The target is a bacterial polymerase nucleotidyl transferase domain-containing protein.

Target sequence: MLTSGEILTFLRNNKLTLKNKYFVTEIGLFGSFARDEQNENSDIDFLVIFEPDTPDLYSVEKELKEYLKNHFNREVDISAKKWINPVFKPLILKEAVYA

Starting antibody Fv, with heavy (HC) and light (LC) chains each numbered sequentially: VH: EVKLVESGGGLVQPGGSRKLSCAASGFTFSSYDMAWVRQAPGKGPEWVAFIFDRGSIAYYADTVTGRFTISRENAKNTLYLEMSSLRSEDTAMYYCARDLDPYRQDVIFGYWGQGTSVTVSS VL: DVVMTQTPLSLPVSLGDQASISCRSSQSLLYEDGNTYLHWYLQKPGQSPKLLIYKVSNRASGVPDRFSGSGSGTDFTLKISRVEAEDLGVYFCSQATHAPITFGGGTKLEIK

Modelled complex:
Amino acid sequence: MLTSGEILTFLRNNKLTLKNKYFVTEIGLFGSFARDEQNENSDIDFLVIFEPDTPDLYSVEKELKEYLKNHFNREVDISAKKWINPVFKPLILKEAVYA
Amino acid sequence: EVKLVESGGGLVQPGGSRKLSCAASGFTFSSYDMAWVRQAPGKGPEWVAFIFDRGSIAYYADTVTGRFTISRENAKNTLYLEMSSLRSEDTAMYYCARDLDPYRQDVIFGYWGQGTSVTVSS
Amino acid sequence: DVVMTQTPLSLPVSLGDQASISCRSSQSLLYEDGNTYLHWYLQKPGQSPKLLIYKVSNRASGVPDRFSGSGSGTDFTLKISRVEAEDLGVYFCSQATHAPITFGGGTKLEIK
Repeated sequence: MLTSGEILTFLRNNKLTLKNKYFVTEIGLFGSFARDEQNENSDIDFLVIFEPDTPDLYSVEKELKEYLKNHFNREVDISAKKWINPVFKPLILKEAVYA
Repeated sequence: EVKLVESGGGLVQPGGSRKLSCAASGFTFSSYDMAWVRQAPGKGPEWVAFIFDRGSIAYYADTVTGRFTISRENAKNTLYLEMSSLRSEDTAMYYCARDLDPYRQDVIFGYWGQGTSVTVSS
Repeated sequence: DVVMTQTPLSLPVSLGDQASISCRSSQSLLYEDGNTYLHWYLQKPGQSPKLLIYKVSNRASGVPDRFSGSGSGTDFTLKISRVEAEDLGVYFCSQATHAPITFGGGTKLEIK
């Protein structure tokens, strides 16, 4: 069964691709995988911060989703942001694990 | 046209429960962070809860933590507020609100529904 | 929590007057990115609030240019250059620089 450790290892080993091809500045795992509550059918939930000047972010998000979905062979959900208000930082740090 | 329509309010006794709904249309619901904001009669608004666009991260005001749950069904374009252990001080008009920008969390409540009234009275 | 204090609580005016509404925060609202997350809302009688001004001075879509916002740090002002009947209602400021998000208690603009 896929684990958060395996996901985080992949993300860390591919940070350059994520940055250069998909404009990713930060990527975190949250949801069931971040809590180690996942099952065989759990979707992988990512929080992704993109470079502020990312062109056509909708298309970039879609391509990133397919890249991750194809690698992990399961459904992926992405919360796409260019900026996160610091009022949410304590909750994000509590709920998410960054690569 | 962005449209937010709240429902589920009404009269409830102290200690009771209610589930509010907000039907969203006119925009890609799953791309936007959402909030509940309440307003007691004659008072300023009070932020209640905030939920990220994908529903996995939620944030609550201290006054409602442990009693209220914000959730969303993106497939149904619907935001929810489950309220339990209601108190008289929860009496207010409850508004569904959308953040202005889908990719920035500036917390600018750009669009508000008409509200649904919740009255907690014995 | 950051306290948002609005003055005056009530502002009676004649149509055509200039109006000025103050909002003071208990802490600086300047964030390290150079932005100030101070917003203004108008609630007309019998209606829900509507966004008027965001980030101190930016008018929301459809807001007439007779509305202007200014200020920095802890002191902010909303001005209406010539009050019209449609401007009547309660004005609220809010801040989103600090957790938790907080609102002022409101300033009621009314015809005397």

All the structures and binding effects here come from computation, and none has been measured.

We begin with HC Gln105Lys, which is predicted to destabilize the complex severely. In the parent sequence, this CDR-H3 glutamine lies against target Lys81, Ile84, Asn85 and Phe88, and hydrogen-bonds with Trp83 and Asn85. With lysine, no reliable binding arrangement emerges. A positive charge so near target Lys81 is a plausible cause, and the glutamine stays.

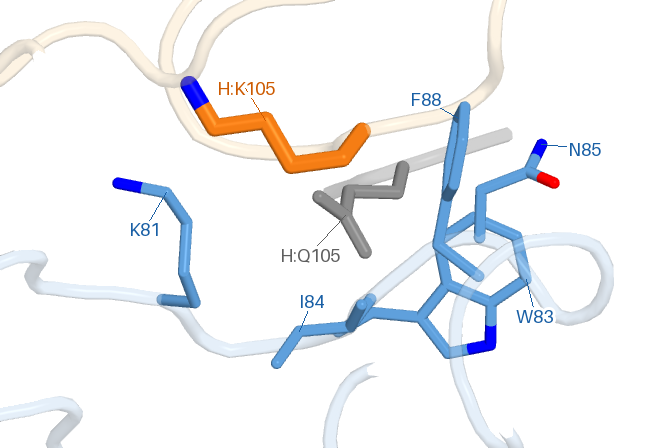
HC Gln105Lys near target Lys81, Trp83, Ile84, Asn85 and Phe88, with the old side chain gray, the new one orange and target residues blue. Throughout, dashed lines are the polar contacts of just the one model drawn; a bond that most other predictions lack is treated as absent in the text.

HC Ser56Gly, in CDR-H2, leaves the modelled interaction about as strong as before. Serine rests on target Phe30, which glycine only grazes. Elsewhere, HC Phe52 gains target Leu47 while HC Gln105 loosens its hold on Asn85. The serine side chain seems to contribute little, but with nothing gained, it remains.

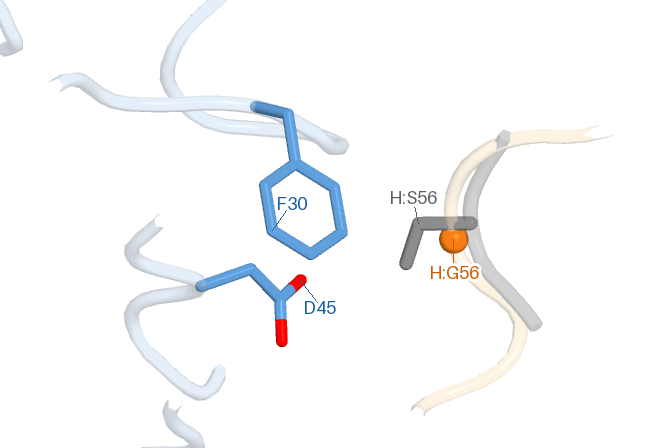
HC Ser56Gly beside target Phe30 and Asp45.

Moving to CDR-L1, LC Tyr37Ser is predicted to diminish binding sharply. The tyrosine lies against target Trp83, and the serine variant cannot be placed on the target with confidence. We can infer that the large ring matters, whether by meeting the tryptophan or by supporting neighbouring antibody loops.

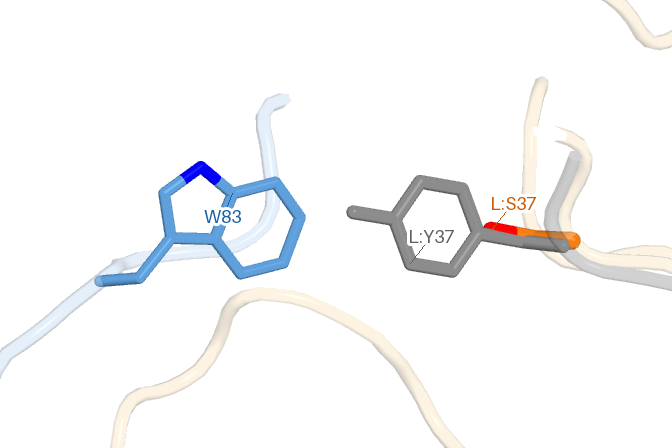
LC Tyr37Ser near target Trp83, with the variant laid onto the parent's pose.

HC Gln105Gly/LC Ala96Ser is far inferior by the score. Glycine still makes backbone hydrogen bonds with target Trp83 and Asn85, and LC position 96, in CDR-L3, keeps its backbone bond to Asn85. What disappears is the glutamine's fit against target Lys81, Ile84 and Phe88. Backbone bonds alone may be insufficient here, though the light-chain change could share the blame.

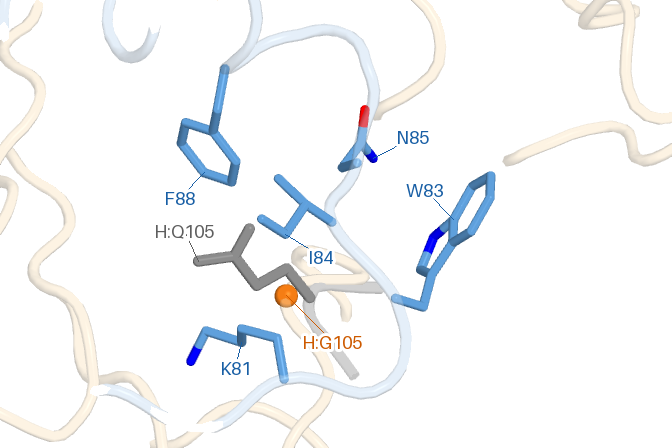
HC Gln105Gly among target Lys81, Trp83, Ile84, Asn85 and Phe88.

With HC Ile57Ser/LC Tyr37Phe, the modelled interaction gets much weaker. The CDR-H2 isoleucine offers a nonpolar surface to target Phe30, whereas serine only brushes Phe30 and Glu95. Phenylalanine preserves the light chain's contact with target Trp83. That points toward the lost isoleucine, although we cannot exclude a role for the tyrosine hydroxyl.

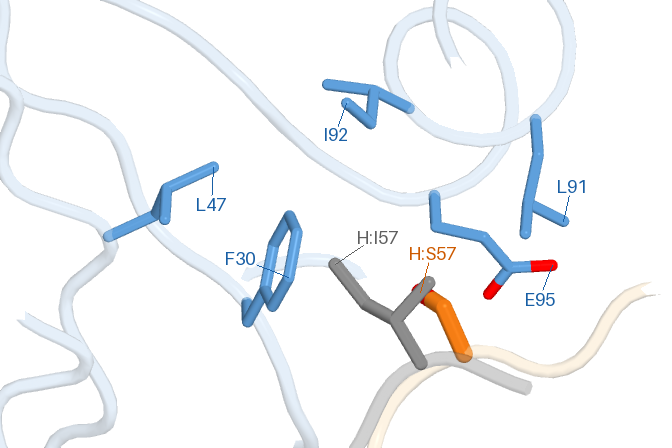
HC Ile57Ser with target Phe30, Leu47, Leu91, Ile92 and Glu95.

Next comes HC Asp33Lys/LC Tyr37Arg, predicted to destabilize the complex greatly. No dependable pose is found. In the parent sequence, HC Asp33 of CDR-H1 forms a salt bridge with target Lys81, so lysine would turn attraction into repulsion. Arginine, meanwhile, replaces the ring beside target Trp83 with a flexible, charged chain. Either change could be enough.

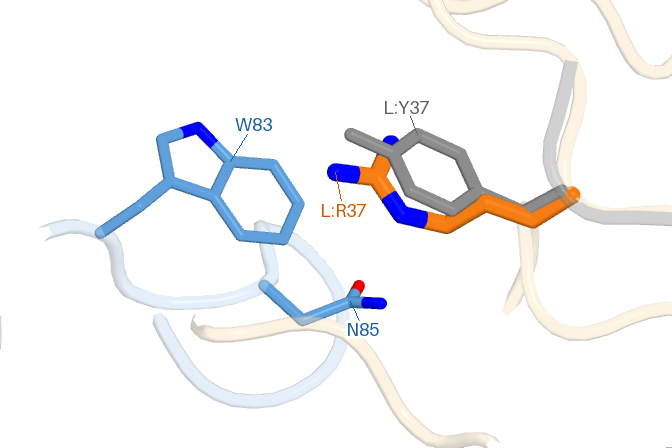
LC Tyr37Arg near target Trp83 and Asn85, with the variant laid onto the parent's pose.

For HC Ile57Phe/Asp106Gly, the prediction is a steep fall in binding. The new ring leaves target Phe30 for Phe88, Leu91 and Ile92, while HC Asp53 and Arg54 lose contact with target Ser79. The extra bulk may be pushing CDR-H2 out of position. HC Asp106 only skims target Trp83 and Asn85, but glycine there could also make CDR-H3 too flexible.

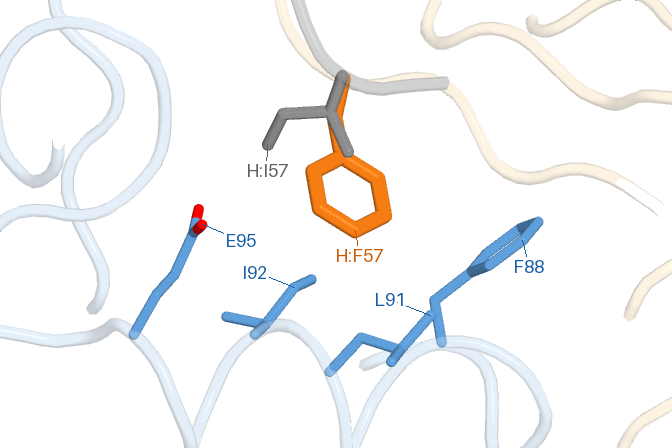
HC Ile57Phe near target Phe88, Leu91, Ile92 and Glu95, with the parent binder laid onto the new pose.

HC Tyr103Trp/Asp106His, both in CDR-H3, is inferior by the score. Tryptophan covers target Leu57, Ala80 and Lys82 as tyrosine does, but the backbone hydrogen bond with Lys82 goes. Histidine hardly reaches target Asn85, and HC Phe52 loses target Phe88. The larger ring may disturb the loop's fit, though the two changes are not separated.

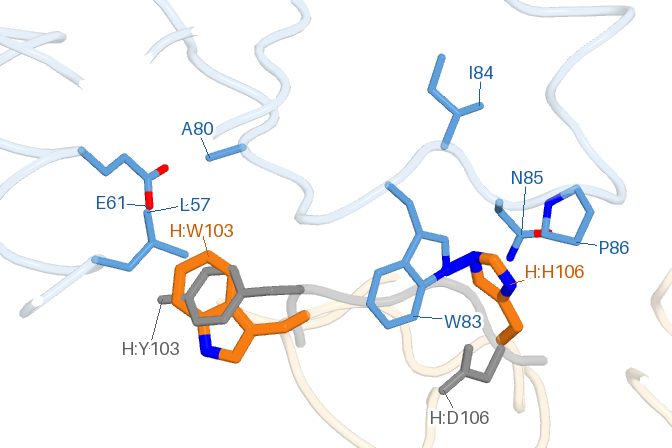
HC Tyr103Trp/Asp106His with target Leu57, Glu61, Ala80 and the stretch from Trp83 to Pro86.

HC Phe50Pro/Phe52Ser is predicted to diminish binding drastically. In the parent sequence, both CDR-H2 rings meet target Phe88, and HC Phe52 also reaches Ile92. Without them, the antibody has no convincing placement. Stripping this hydrophobic cover is probably costly, and proline may also distort the strand. We still have our starting sequence.

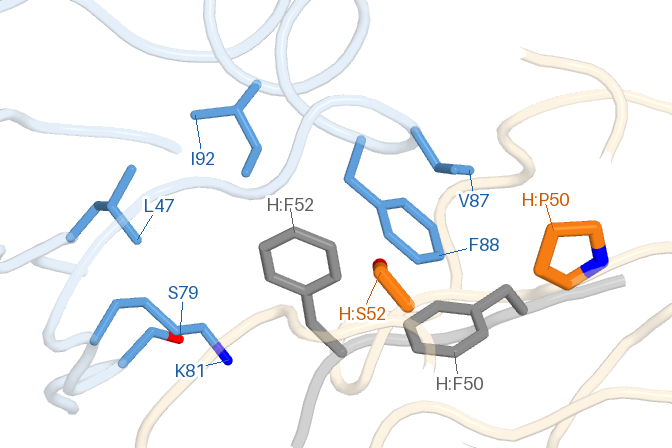
HC Phe50Pro/Phe52Ser facing target Leu47, Ser79, Lys81, Val87, Phe88 and Ile92.

With HC Arg104Asn/LC Asp33Asn, the modelled interaction gets stronger. Like the arginine, HC Asn104 lies against target Trp83, while LC position 33, in CDR-L1, gives up a faint contact with it. The neighbours rearrange: HC Asp106 now touches and hydrogen-bonds to Trp83, LC Tyr31 and Tyr37 leave that ring, and LC Tyr31 bonds to target Lys89. Removing a positive charge near the target's lysines may help, though neither change is isolated. This variant becomes the parent sequence.

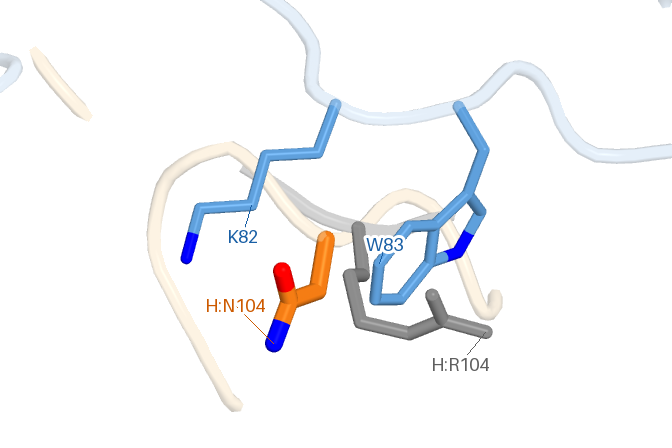
HC Arg104Asn beside target Lys82 and Trp83.

HC Phe50Ile/Asp106Tyr is predicted to destabilize the complex. Isoleucine still reaches target Phe88, and tyrosine sits against Trp83, but the hydrogen bonds from HC position 106 to Trp83 and Asn85 vanish. So does the bond from LC Tyr31 to target Lys89. Added aromatic surface apparently fails to repay the lost polar contacts, or isoleucine is a poorer partner for Phe88.

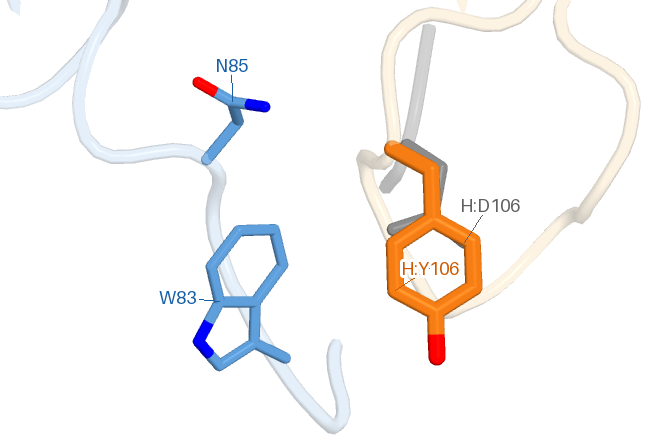
HC Asp106Tyr beside target Trp83 and Asn85.

Now HC Asn104Arg/Gln105Asp, which comes out far inferior by the score. The restored arginine still meets target Trp83. Aspartate makes backbone bonds with target Trp83 and Asn85 and touches Phe88, but loses the glutamine's contacts with Lys81 and Ile84. You might expect a salt bridge to Lys81, yet none appears. An unpaired charge beside hydrophobic residues may be expensive, and the arginine may add to the cost.

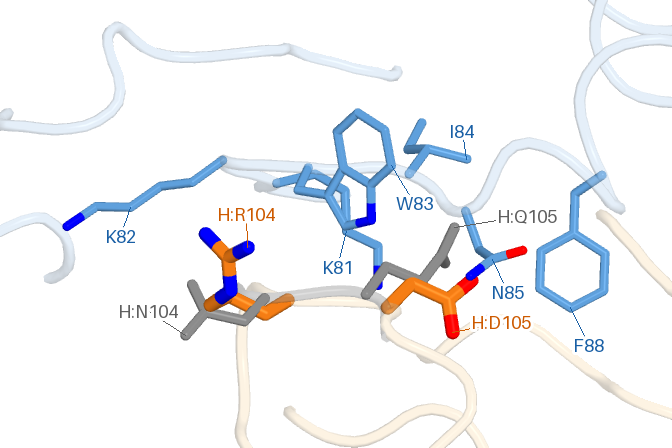
HC Asn104Arg/Gln105Asp along target Lys81 through Asn85 and Phe88.

HC Arg54Ser/Gln105Ser is predicted to boost binding. In CDR-H2, serine gives up the arginine's salt bridge with target Glu61 and its bond to the Ile78 backbone, but stays against Ile78 and Ser79 and hydrogen-bonds to Ser79. HC Ser105 makes backbone bonds with target Trp83 and Asn85 while still touching Ile84 and Phe88, which glycine did not do. Nearby, HC Phe52 gains target Ser79 and Ile84, and HC Asp53 bonds to the Ala80 backbone. Perhaps the smaller side chains together let the loops settle closer. Both enter the parent sequence.

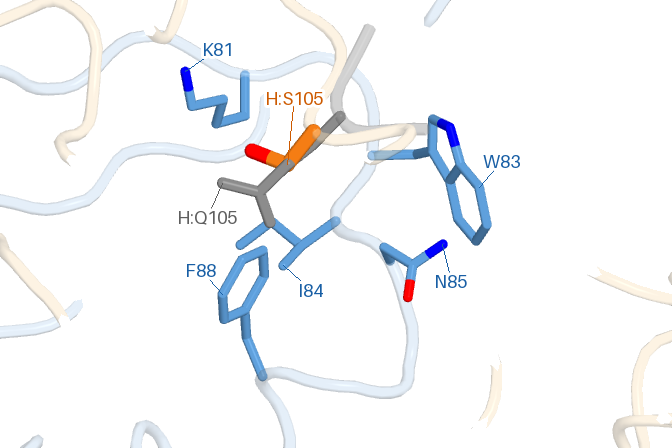
HC Gln105Ser among target Lys81, Trp83, Ile84, Asn85 and Phe88.

LC Asn33Asp, a return to the original residue, is superior by the score and is carried forward. Its own contacts hardly explain this, since it trades a glancing touch on target Trp83 for one on Pro86. Elsewhere, HC Ser105 gains a hydrogen bond to target Lys81 and HC Asp106 loses one to Trp83. Negative charge may suit this lysine-rich surface. The result also hints that HC Arg104Asn was the useful half of its pair, though the background has since changed.

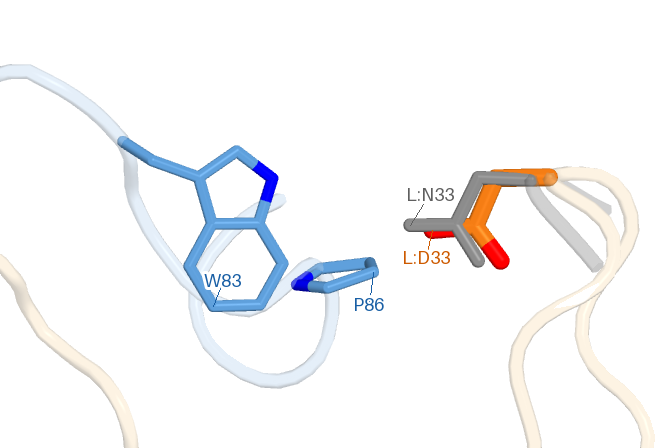
LC Asn33Asp near target Trp83 and Pro86.

HC Ser30Thr makes no appreciable difference to predicted binding. Both residues sit in CDR-H1 at the very edge of target Tyr58, so the added methyl group seems to have little to engage. We keep serine.

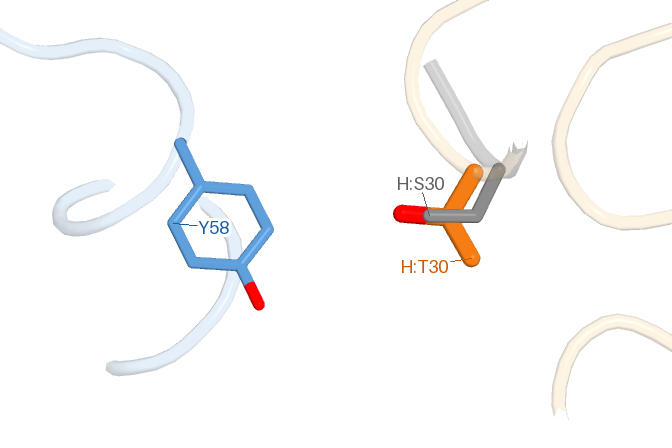
HC Ser30Thr near target Tyr58.

By the score, HC Ser31Arg/Ser54Gly is level with the parent sequence. Arginine extends from CDR-H1 onto target Tyr58, which serine scarcely reaches. Glycine loses the side-chain contact with target Ile78 and Ser79, but bonds to Ser79 through its backbone. A gain may offset a loss, or both changes may be neutral. Neither is kept.

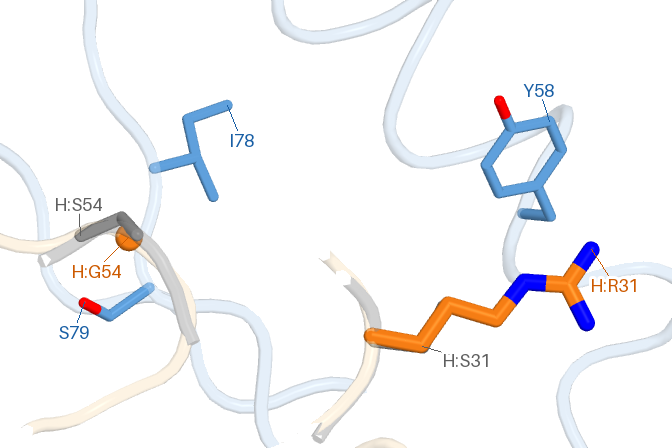
HC Ser31Arg/Ser54Gly with target Tyr58, Ile78 and Ser79.

HC Phe50Asn/Ile57Val makes the modelled interaction far weaker. Asparagine still touches target Phe88, but offers a polar amide in place of a ring. Valine keeps target Phe30 and loses Leu47, which isoleucine reaches in the current parent sequence. The hydrogen bonds from HC Asp53 to target Ala80 and from HC Ser54 to Ser79 also go. Less hydrophobic bulk probably unsettles CDR-H2 as a whole.

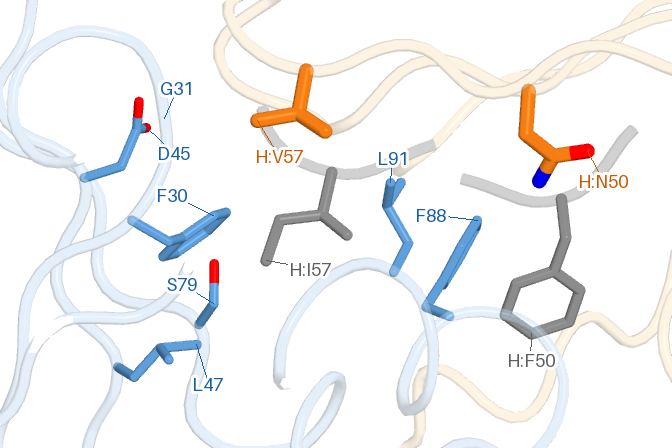
HC Phe50Asn/Ile57Val with target Phe30, Gly31, Asp45, Leu47, Ser79, Phe88 and Leu91.

The best design therefore carries HC Arg54Ser/Arg104Asn/Gln105Ser, with the light chain back at its starting sequence. It is far superior to the start by the score, and its interface is predicted with confidence.

Final sequence: VH: EVKLVESGGGLVQPGGSRKLSCAASGFTFSSYDMAWVRQAPGKGPEWVAFIFDSGSIAYYADTVTGRFTISRENAKNTLYLEMSSLRSEDTAMYYCARDLDPYNSDVIFGYWGQGTSVTVSS VL: DVVMTQTPLSLPVSLGDQASISCRSSQSLLYEDGNTYLHWYLQKPGQSPKLLIYKVSNRASGVPDRFSGSGSGTDFTLKISRVEAEDLGVYFCSQATHAPITFGGGTKLEIK

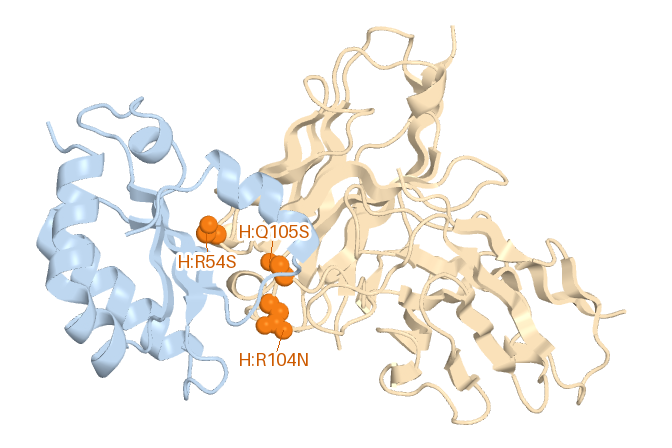
The whole final complex, with the target pale blue, the binder pale orange and side chains that differ from the start as orange spheres.

So what does this target want? The predictions favor hydrophobic cover for target Phe88 and its neighbours, supplied by HC Phe50, Phe52, Tyr59 and Val107, with HC Ile57 against target Phe30 and Leu47. They favor acidic partners for target Lys81, at HC Asp33 and Asp53, and a large ring at LC Tyr37, beside target Trp83 and Pro86.

They also favor a CDR-H3 that hydrogen-bonds along target Lys82 to Asn85. HC Tyr103 lies across target Leu57, Tyr58 and Ala80, while neutral polar residues follow it, asparagine at HC 104 and serine at HC 105. A small residue suffices at HC 54, near target Ser79, and aspartate is preferred to asparagine at LC 33. HC 30 and 56 tolerate the modest changes tried.

The predictions argue against charge or glycine at HC 105, new positive charge near target Lys81, loss of the aromatic rings, and resizing HC Ile57. Many of those lessons come from paired changes, so the clearest single warnings are lysine at HC 105 and serine at LC 37.